# Substitutions at the interface of a minibinder with Moraxella GemA

The binder covered a largely helical surface of the regulatory protein GemA from Moraxella. Toward the C-terminus of the target, this surface presented methionine, alanine and tyrosine side chains bordered by charged residues. Toward the N-terminus, it was rich in lysine and arginine.

Target sequence: MVAKPKTKAQIERGKLIKLIHVAKRELALDDSTYREVLQNTVGKTSSKDCTMPELRKILDTLKSKGFTVTPKEPQPDVVNHNQPMLDKIGALLADGGYPWAYAKGMAKKMYNKEDLRFCNGDELRGIVAALAYNKKRKT

The starting design was a helical minibinder of 94 residues that faced GemA with its second and third helices.

Starting sequence: SRRKFLKKLRNYALDKLGKLVKKYLADEEKDEEIFEEVMKYFHILMEAMFALDEIFEDDLDDEEYEKEFEFELMFNKVMPLMRKILKEYAKMLQ

Predicted starting complex, target first:
Amino acid sequence: MVAKPKTKAQIERGKLIKLIHVAKRELALDDSTYREVLQNTVGKTSSKDCTMPELRKILDTLKSKGFTVTPKEPQPDVVNHNQPMLDKIGALLADGGYPWAYAKGMAKKMYNKEDLRFCNGDELRGIVAALAYNKKRKT
Amino acid sequence: SRRKFLKKLRNYALDKLGKLVKKYLADEEKDEEIFEEVMKYFHILMEAMFALDEIFEDDLDDEEYEKEFEFELMFNKVMPLMRKILKEYAKMLQ
């Protein structure tokens, strides 16, 4: 069952935490360096323990180190540019030992699409994400 | 029978997945261990459903039909949450 809708404050908090983790990745901070930034900025080791003012302070610190907030642009529908994504799915299937029917089955069960060629970009990226994570689980 | 086993596995995996996706999405900080279990049961569910699709099934009595209908209702409630999780994860991979 889906949880109750979040309050406006809960949504804003989630956005701040997400931006901080995006900044960690974009600045290529390893975990020890990230925790050091948190410790030096607000005296805590996890963003989970931070108040909203503390989270804003952390984000400001990461901006001073070179993080830039970039608006997310919508991507084109992959139906028009789908061959590179299909190639990636094929490589992931081959690496995982799965047939194309596996990805086709996911498209059908998850997105009600009878063929990968009918999937939009978000749907294809979801299939890529599922296959990429499963590759890490298997030898 | 293999069909009965696969239906039990499918139903178990959907039940586990439904609880896990709700737990994962409710927390502001996304727990990596819960995400790992989400992905585990998602793939178990997919494999069981694909295997069941390959097995021909002649007739369902009313009780069997009601169980399949109940599965479909739960599946349709869970999959939107699973799609959201995959969409968010896909953005992190970009």
């Amino acid at each position: 069952m889906v949880a109750k809708p979040k309050t406006k404050a809960q949504i804003e908090r989630g956005k701040l935490i997400k931006l901080i983790h995006v900044a960690k990745r974009e600045l290529a901070l390893d975990d020890s360096t990230y925790r050091e930034v948190l410790q030096n900025t607000v005296g805590k080791t996890s963003s989970k323990d931070c108040t909203m003012p503390e989270l804003r302070k952390i984000l400001d610190t990461l901006k001073s180190k070179g993080f830039t907030v970039t608006p997310k642009e919508p991507q084109p529908d992959v139906v028009n540019h789908n061959q590179p994504m299909l190639d990636k799915i094929g490589a992931l299937l081959a690496d995982g030992g799965y047939p194309w029917a596996y990805a086709k089955g996911m498209a059908k069960k998850m997105y009600n699409k009878e063929d990968l060629r009918f999937c939009n970009g978000d749907e294809l990226r979801g299939i890529v994400a599922a296959l990429a994570y499963n590759k890490k689980r298997k030898t | 029978s293999r069909r009965k086993f696969l239906k039990k596995l499918r139903n178990y995996a959907l039940d586990k997945l439904g609880k896990l996706v709700k737990k994962y999405l409710a927390d502001e900080e996304k727990d990596e261990e819960i995400f790992e279990e989400v992905m585990k049961y998602f793939h178990i569910l997919m494999e069981a459903m694909f295997a069941l699709d390959e097995i021909f099934e002649d007739d369902l009595d009313d009780e069997e039909y009601e169980k399949e209908f109940e599965f479909e209702l739960m599946f349709n409630k869970v999959m939107p949450l699973m799609r959201k999780i995959l969409k968010e994860y896909a953005k992190m991979l970009q």

All structures and outcomes here came from computed predictions of the interface, not from measured affinities. Each variant was made from the best design so far, called the template, and compared with it. Substitutions always refer to the binder.

## Helix 2, the end of helix 3 and the loops

Variant 1 combined E28P, E36D and E47D, and the modelled interaction was essentially unchanged. Loop position 28 had no lasting contact with GemA as either residue. D36 formed a hydrogen bond to target Y133, which E36 had only grazed. D47 hydrogen-bonded to target Y102 but gave up the glutamate's packing on that ring and its salt bridge to target K138. Nearby contacts with target M106 also lapsed, so gains and losses may have cancelled. The starting design remained the template.

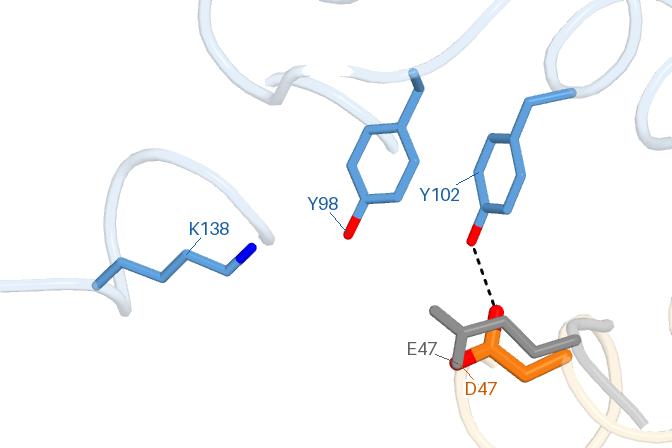
E47D beside target Y98, Y102 and K138, with the old side chain in gray, the new one in orange and target residues in blue. Here and below, any dashes link polar atoms that lie close in one sampled model; the discussion ignores those that don't recur across predictions.

Variant 2, Y89M, was neither favored nor disfavored by the calculation and was not kept. In helix 3, the tyrosine had rested against target A129 and Y133, whereas methionine reached only A129. Binder F56 and D59 meanwhile gained contacts with target Q10 and R13, so the lost aromatic contact was perhaps either minor or compensated.

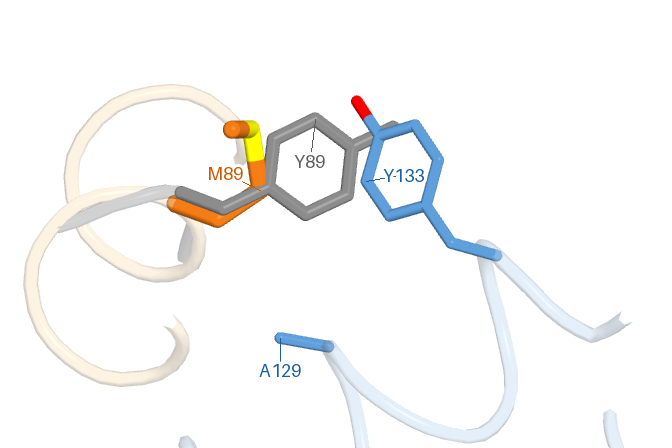
Y89M near target A129 and Y133, with the old binder laid onto the new pose.

In variant 3, M46V made the modelled interaction much weaker. M46 had extended from helix 2 to target M106 and K109. The variant could not be placed reliably on GemA, leaving its contacts unknown, and it was discarded. Valine is short, branched near the backbone and less suited to helices, so it plausibly could not reproduce the flexible reach of methionine.

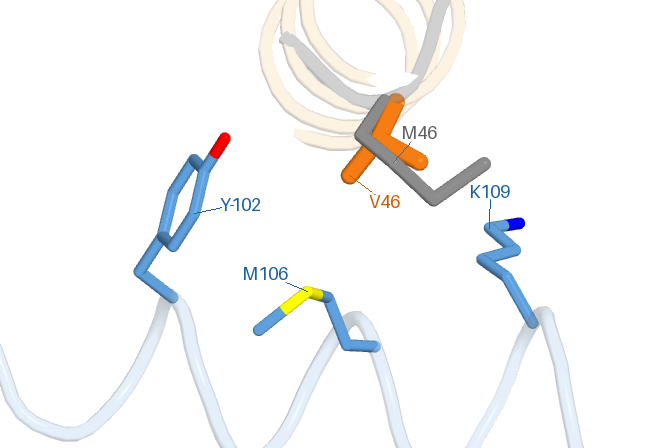
M46V near target Y102, M106 and K109, with the variant laid onto the earlier design's pose.

E28D, variant 4, made no appreciable difference to the calculation, and the template stood. Neither acidic side chain engaged GemA consistently from this loop.

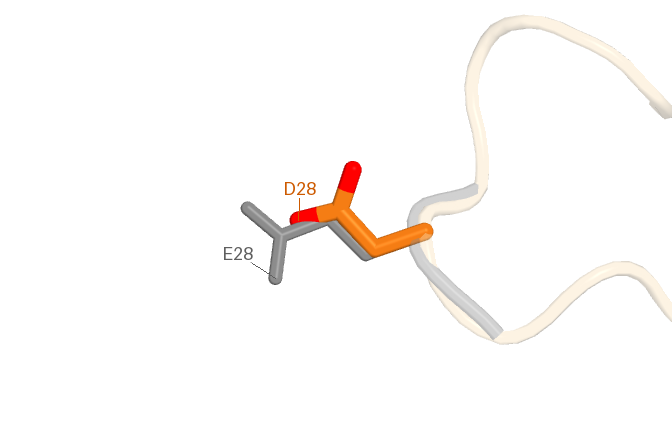
E28D with the old binder laid onto the new pose and no target residue close enough to draw.

Variant 5 carried F56P, and the modelled interaction became stronger. In the loop between helices 2 and 3, phenylalanine had found no stable partner, whereas proline lay against target A3. Proline also restricts the backbone and may have steadied the turn between the two contacting helices. This variant became the template.

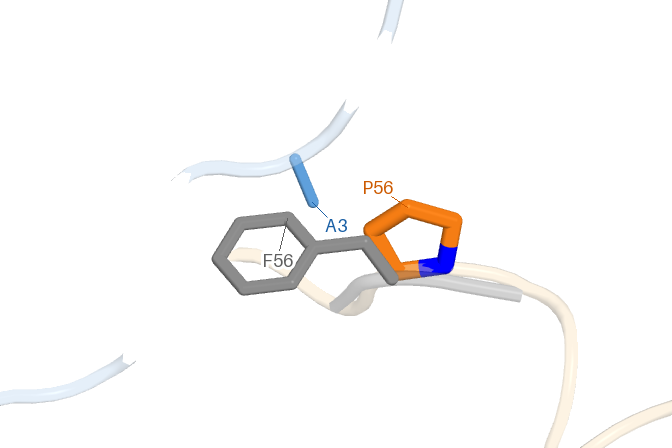
F56P beside target A3, with the old binder laid onto the new pose.

## The paired faces of helices 2 and 3

The calculation favored variant 6, which paired F35L with R83D. In helix 2, leucine preserved the contact with target Y133. In helix 3, arginine had touched target M110 and Y111 and hydrogen-bonded to the M110 backbone; aspartate instead lay against Y111 and hydrogen-bonded to it. Binder E36 and L86 gained contacts with target R137 and G126, while binder K87 exchanged its salt bridge to target D122 for simple packing. An acid may suit the lysine-rich stretch around target Y111, but neither substitution was tested alone. Both were carried forward.

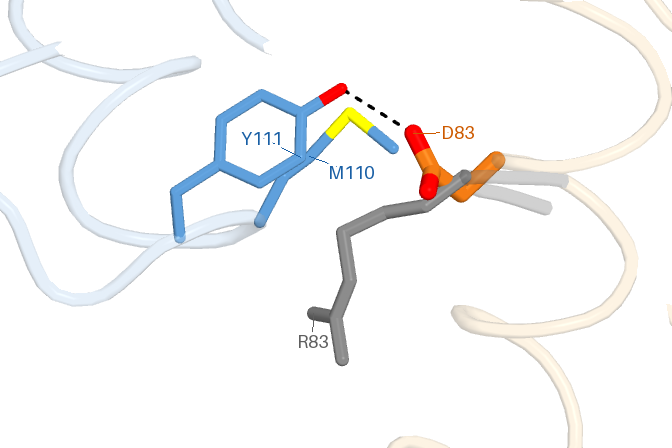
R83D beside target M110 and Y111.

Variant 7 joined Y65W to the reversion D83R and weakened the modelled interaction. In helix 3, tryptophan touched target G14, I17 and H21 but lost the tyrosine's hydrogen bond to the G14 backbone and its contact with target K18. R83 again bonded to the backbone of target M110 in place of Y111, and binder L86 and K87 lost packing. The result was consistent with a preference for D83, although Y65W could have contributed. Neither substitution was kept.

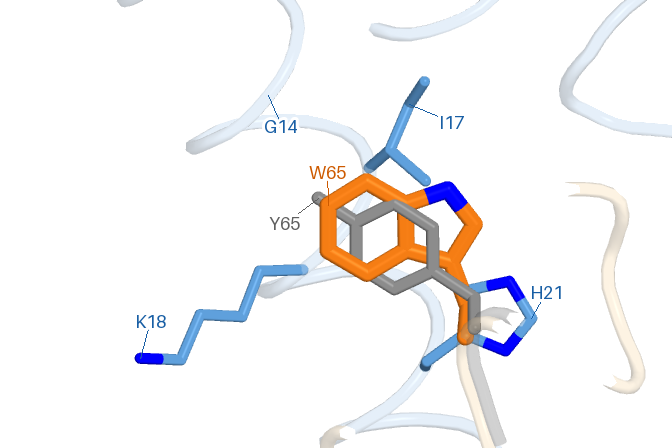
Y65W among target G14, I17, K18 and H21.

With E36D, F42Y and H43F, variant 8 strengthened the modelled interaction. All three lay in helix 2. D36 traded a contact with target R137 for a hydrogen bond to target Y133. Y42 stayed against target M106 and M110 but no longer touched A130. F43 kept the histidine's packing against target Y102, A130 and N134 without its hydrogen bonds, suggesting that a nonpolar ring was sufficient at this partly hydrophobic site. The gain could not be assigned to any one substitution, and all three entered the template.

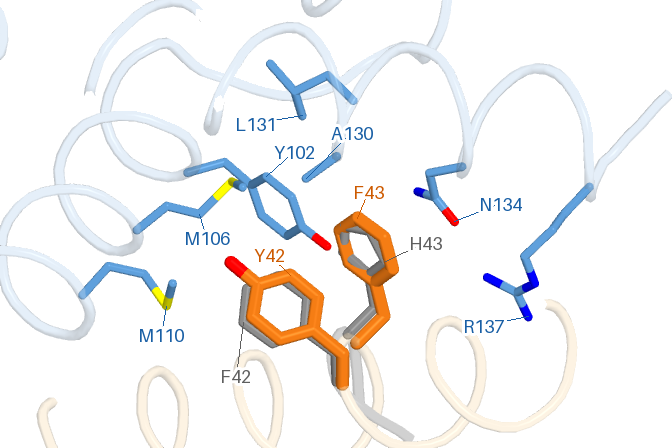
H43F and F42Y against target Y102, M106, M110, A130, L131, N134 and R137.

Variant 9, comprising F43W, D62N and L86I, was disfavored by the calculation. W43 additionally reached target M106 and L131 and bonded to the A130 backbone, and I86 added target M110. However, the binder shifted, and N62 retained none of the aspartate's hydrogen bonds to target H21 and S47 or its packing against H21 and Y34. Binder F50 and P56 also lost contacts. Either the bulkier ring or the missing charge could have displaced the binder, and the template was retained.

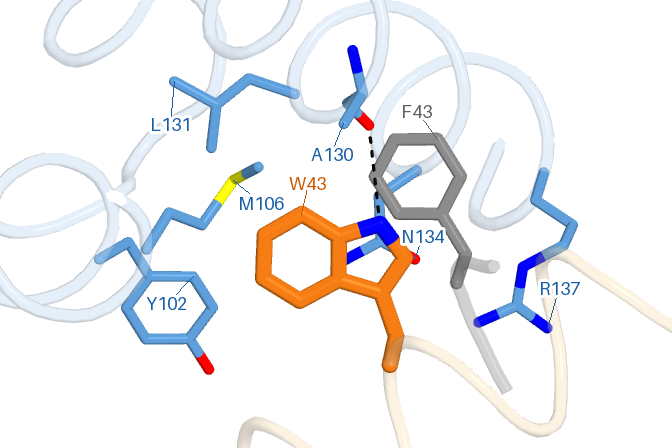
F43W among target Y102, M106, A130, L131, N134 and R137.

## Helix 3 and the basic N-terminal surface of GemA

Y65W and F69V, in variant 10, left the modelled interaction about as strong as before and were not adopted. W65 added target G14 and K18 to the tyrosine's contacts with I17 and H21. V69 touched target K18, H21 and V22, where phenylalanine had covered V22 and R25. Binder E66 lost its salt bridge to target R25 while binder D62 gained one to target R35, which may have balanced the exchange.

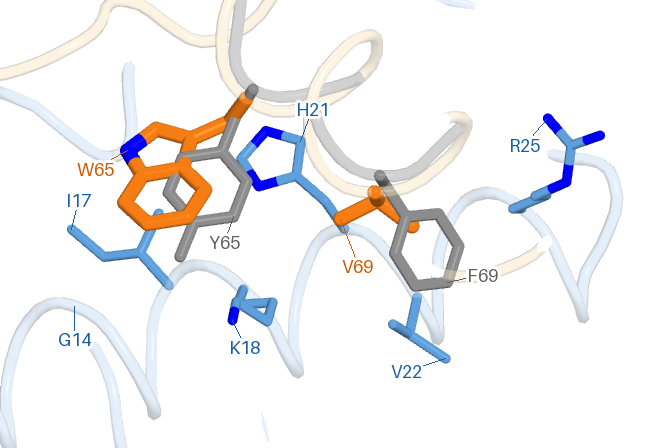
Y65W and F69V against target G14, I17, K18, H21, V22 and R25.

Variant 11 contained only Y65F and gave a weaker modelled interaction, so Y65 stayed. Phenylalanine kept the contacts with target I17 and H21 and added K18, while binder F69 moved from target R25 to K18. The tyrosine hydroxyl may have suited these polar surroundings, but it made no steady hydrogen bond to GemA in this template, and the contacts did not clearly explain the loss.

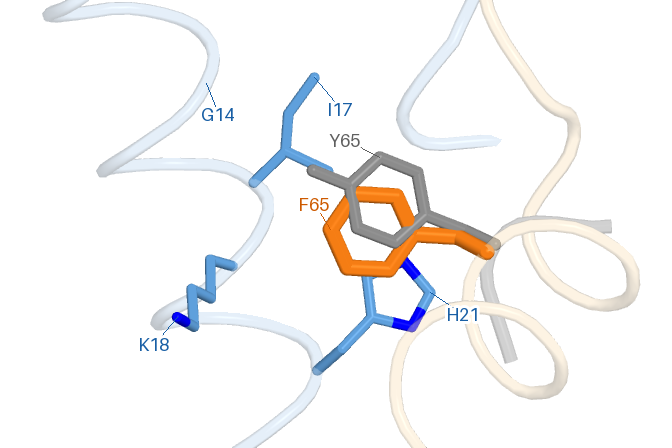
Y65F among target G14, I17, K18 and H21.

The combination of E47D, Y65W and E66D in variant 12 was disfavored by the calculation and set aside. D47 kept a hydrogen bond to target Y102, and W65 lay against target I17, K18 and H21. E66 had hydrogen-bonded to target H21 and formed salt bridges with target K24 and R25. The shorter D66 retained only K24 and sat near the like charge of target D31. Reduced reach and charge repulsion were thus plausible causes, although E66D was not isolated.

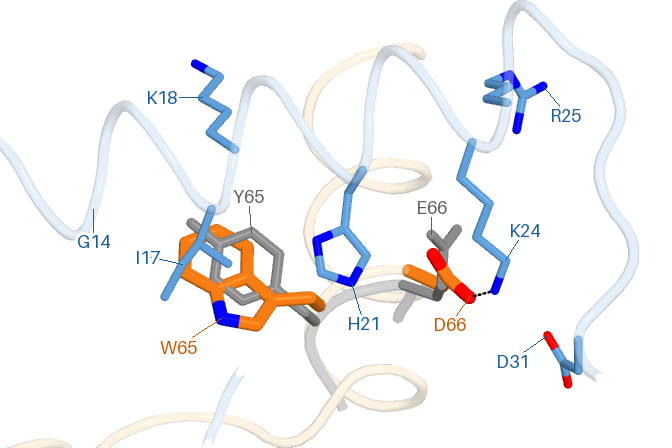
Y65W and E66D near target G14, I17, K18, H21, K24, R25 and D31.

## Around target Y102 and K109, and the middle of helix 3

Variant 13 introduced M49G and F69L, and the modelled interaction weakened. Glycine all but removed the contact that M49 had made with target K109, and it may also have loosened helix 2. L69 kept target V22 but touched H21 instead of R25. Either reduction in side-chain size could have been responsible, and neither was carried forward.

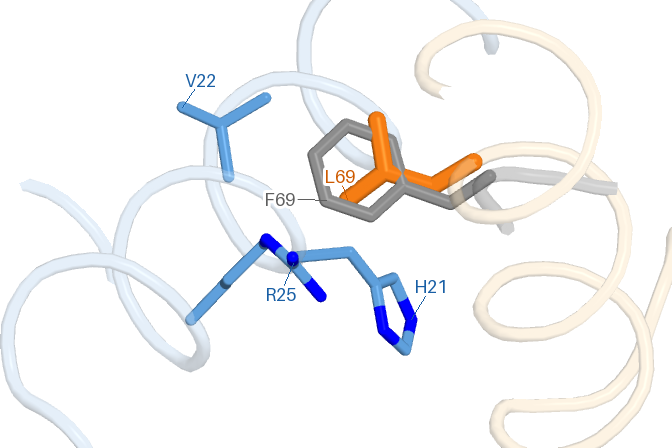
F69L beside target H21, V22 and R25.

M46Y, variant 14, was disfavored in the calculation. Methionine had contacted target K109 in this template, whereas tyrosine also touched target Y102, G105 and M106 and hydrogen-bonded to the backbone of Y102 and M106. Neighboring binder F50, however, lost its hold on target G105, M106 and K109. The rigid ring appeared to gain contacts at the expense of F50, and M46 was retained.

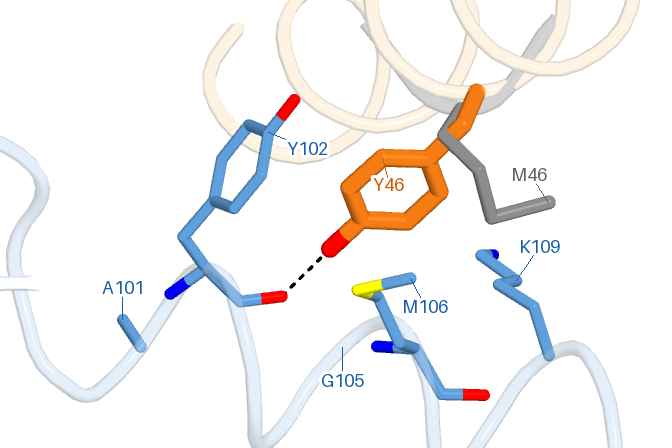
M46Y against target A101, Y102, G105, M106 and K109.

Variant 15, E47D alone, had little effect on the modelled interaction and was not kept. Aspartate preserved the hydrogen bond to target Y102 without the glutamate's packing, suggesting that the extra methylene contributed little.

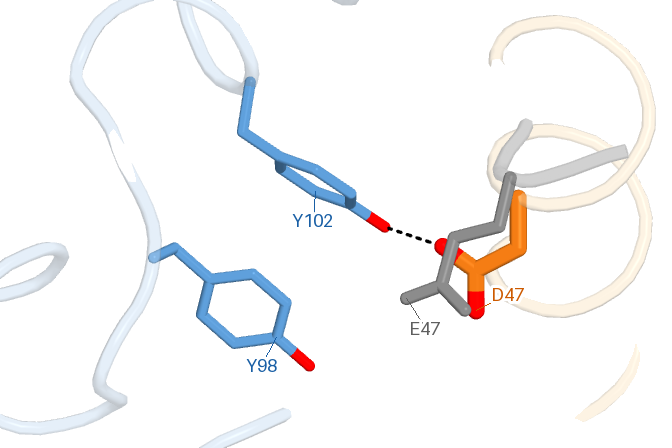
E47D beside target Y98 and Y102.

In variant 16, F43W, M49R and D62N together made the modelled interaction far weaker. As in variant 9, W43 spread onto target M106 and L131, N62 lost the aspartate's contacts with target H21, Y34 and S47, and the binder moved. R49 still touched target K109 but placed a positive charge beside it. Binder P56 and D59 also parted from target A3 and K48. Repulsion at position 49 may explain the larger loss, though the two variants also differed at position 86. The template was unchanged.

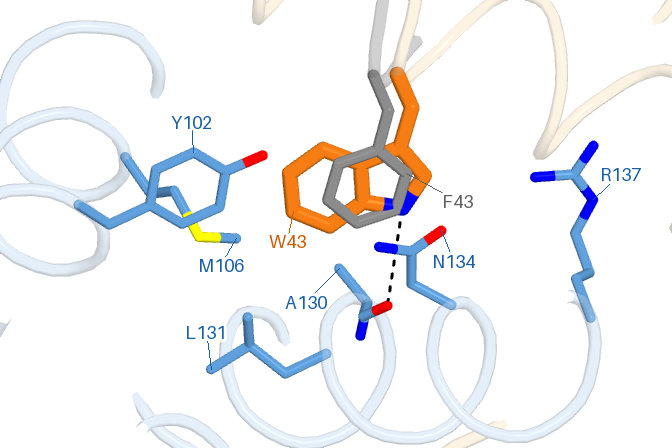
F43W near target Y102, M106, A130, L131, N134 and R137.

Variant 17, M74K, was about level with the template in the calculation and did not replace it. Neither side chain at this helix 3 position made a persistent contact with GemA, which probably explained why the added charge was tolerated.

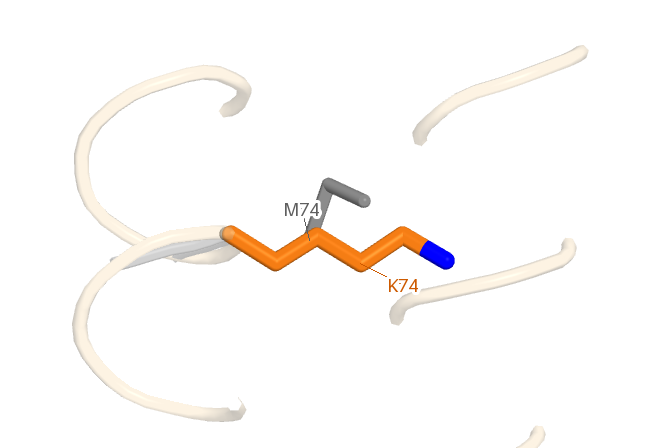
M74K, with no target residue near enough to be drawn.

## The whole interface

The best design was variant 8, which carried F35L, E36D, F42Y, H43F, F56P and R83D. Its modelled interaction was much stronger than that of the starting design, and its interface was predicted with confidence.

Final sequence: SRRKFLKKLRNYALDKLGKLVKKYLADEEKDEEILDEVMKYYFILMEAMFALDEIPEDDLDDEEYEKEFEFELMFNKVMPLMDKILKEYAKMLQ

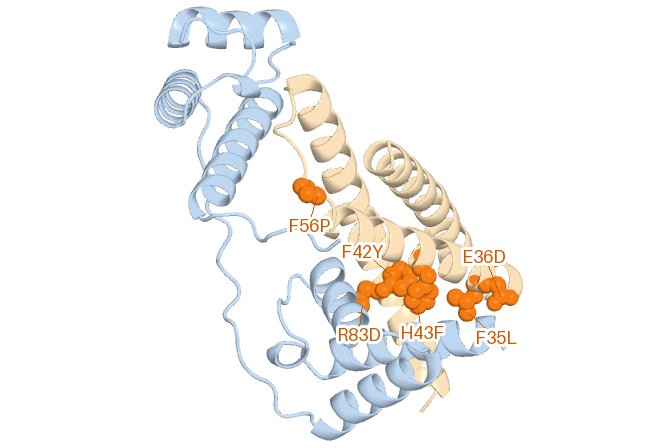
The final complex, with GemA in pale blue, the binder in pale orange and side chains that differ from the start as orange spheres.

Against the C-terminal surface of GemA, the predictions favored a mostly nonpolar binder face with polar edges. Flexible methionines at binder positions 46 and 49 lay along target K109, and aromatic rings at 42, 43 and 50 covered target Y102, M106, M110 and A130. At the edges, binder D36, D53 and D83 paired with target Y133, K109 and Y111, respectively. The substitutions at 35, 36, 42, 43 and 83 were favored only as parts of combinations.

Against the basic N-terminal surface, the predictions favored proline at binder position 56, tyrosine over phenylalanine at 65 and, on the evidence of combined substitutions, aspartate at 62 and the longer glutamate at 66. They argued against valine or tyrosine at binder position 46 and, less directly, against glycine or arginine at 49 and tryptophan at 43 together with asparagine at 62. Overall, the predictions favored side chains that fitted their sites while leaving the contacts of their neighbors intact.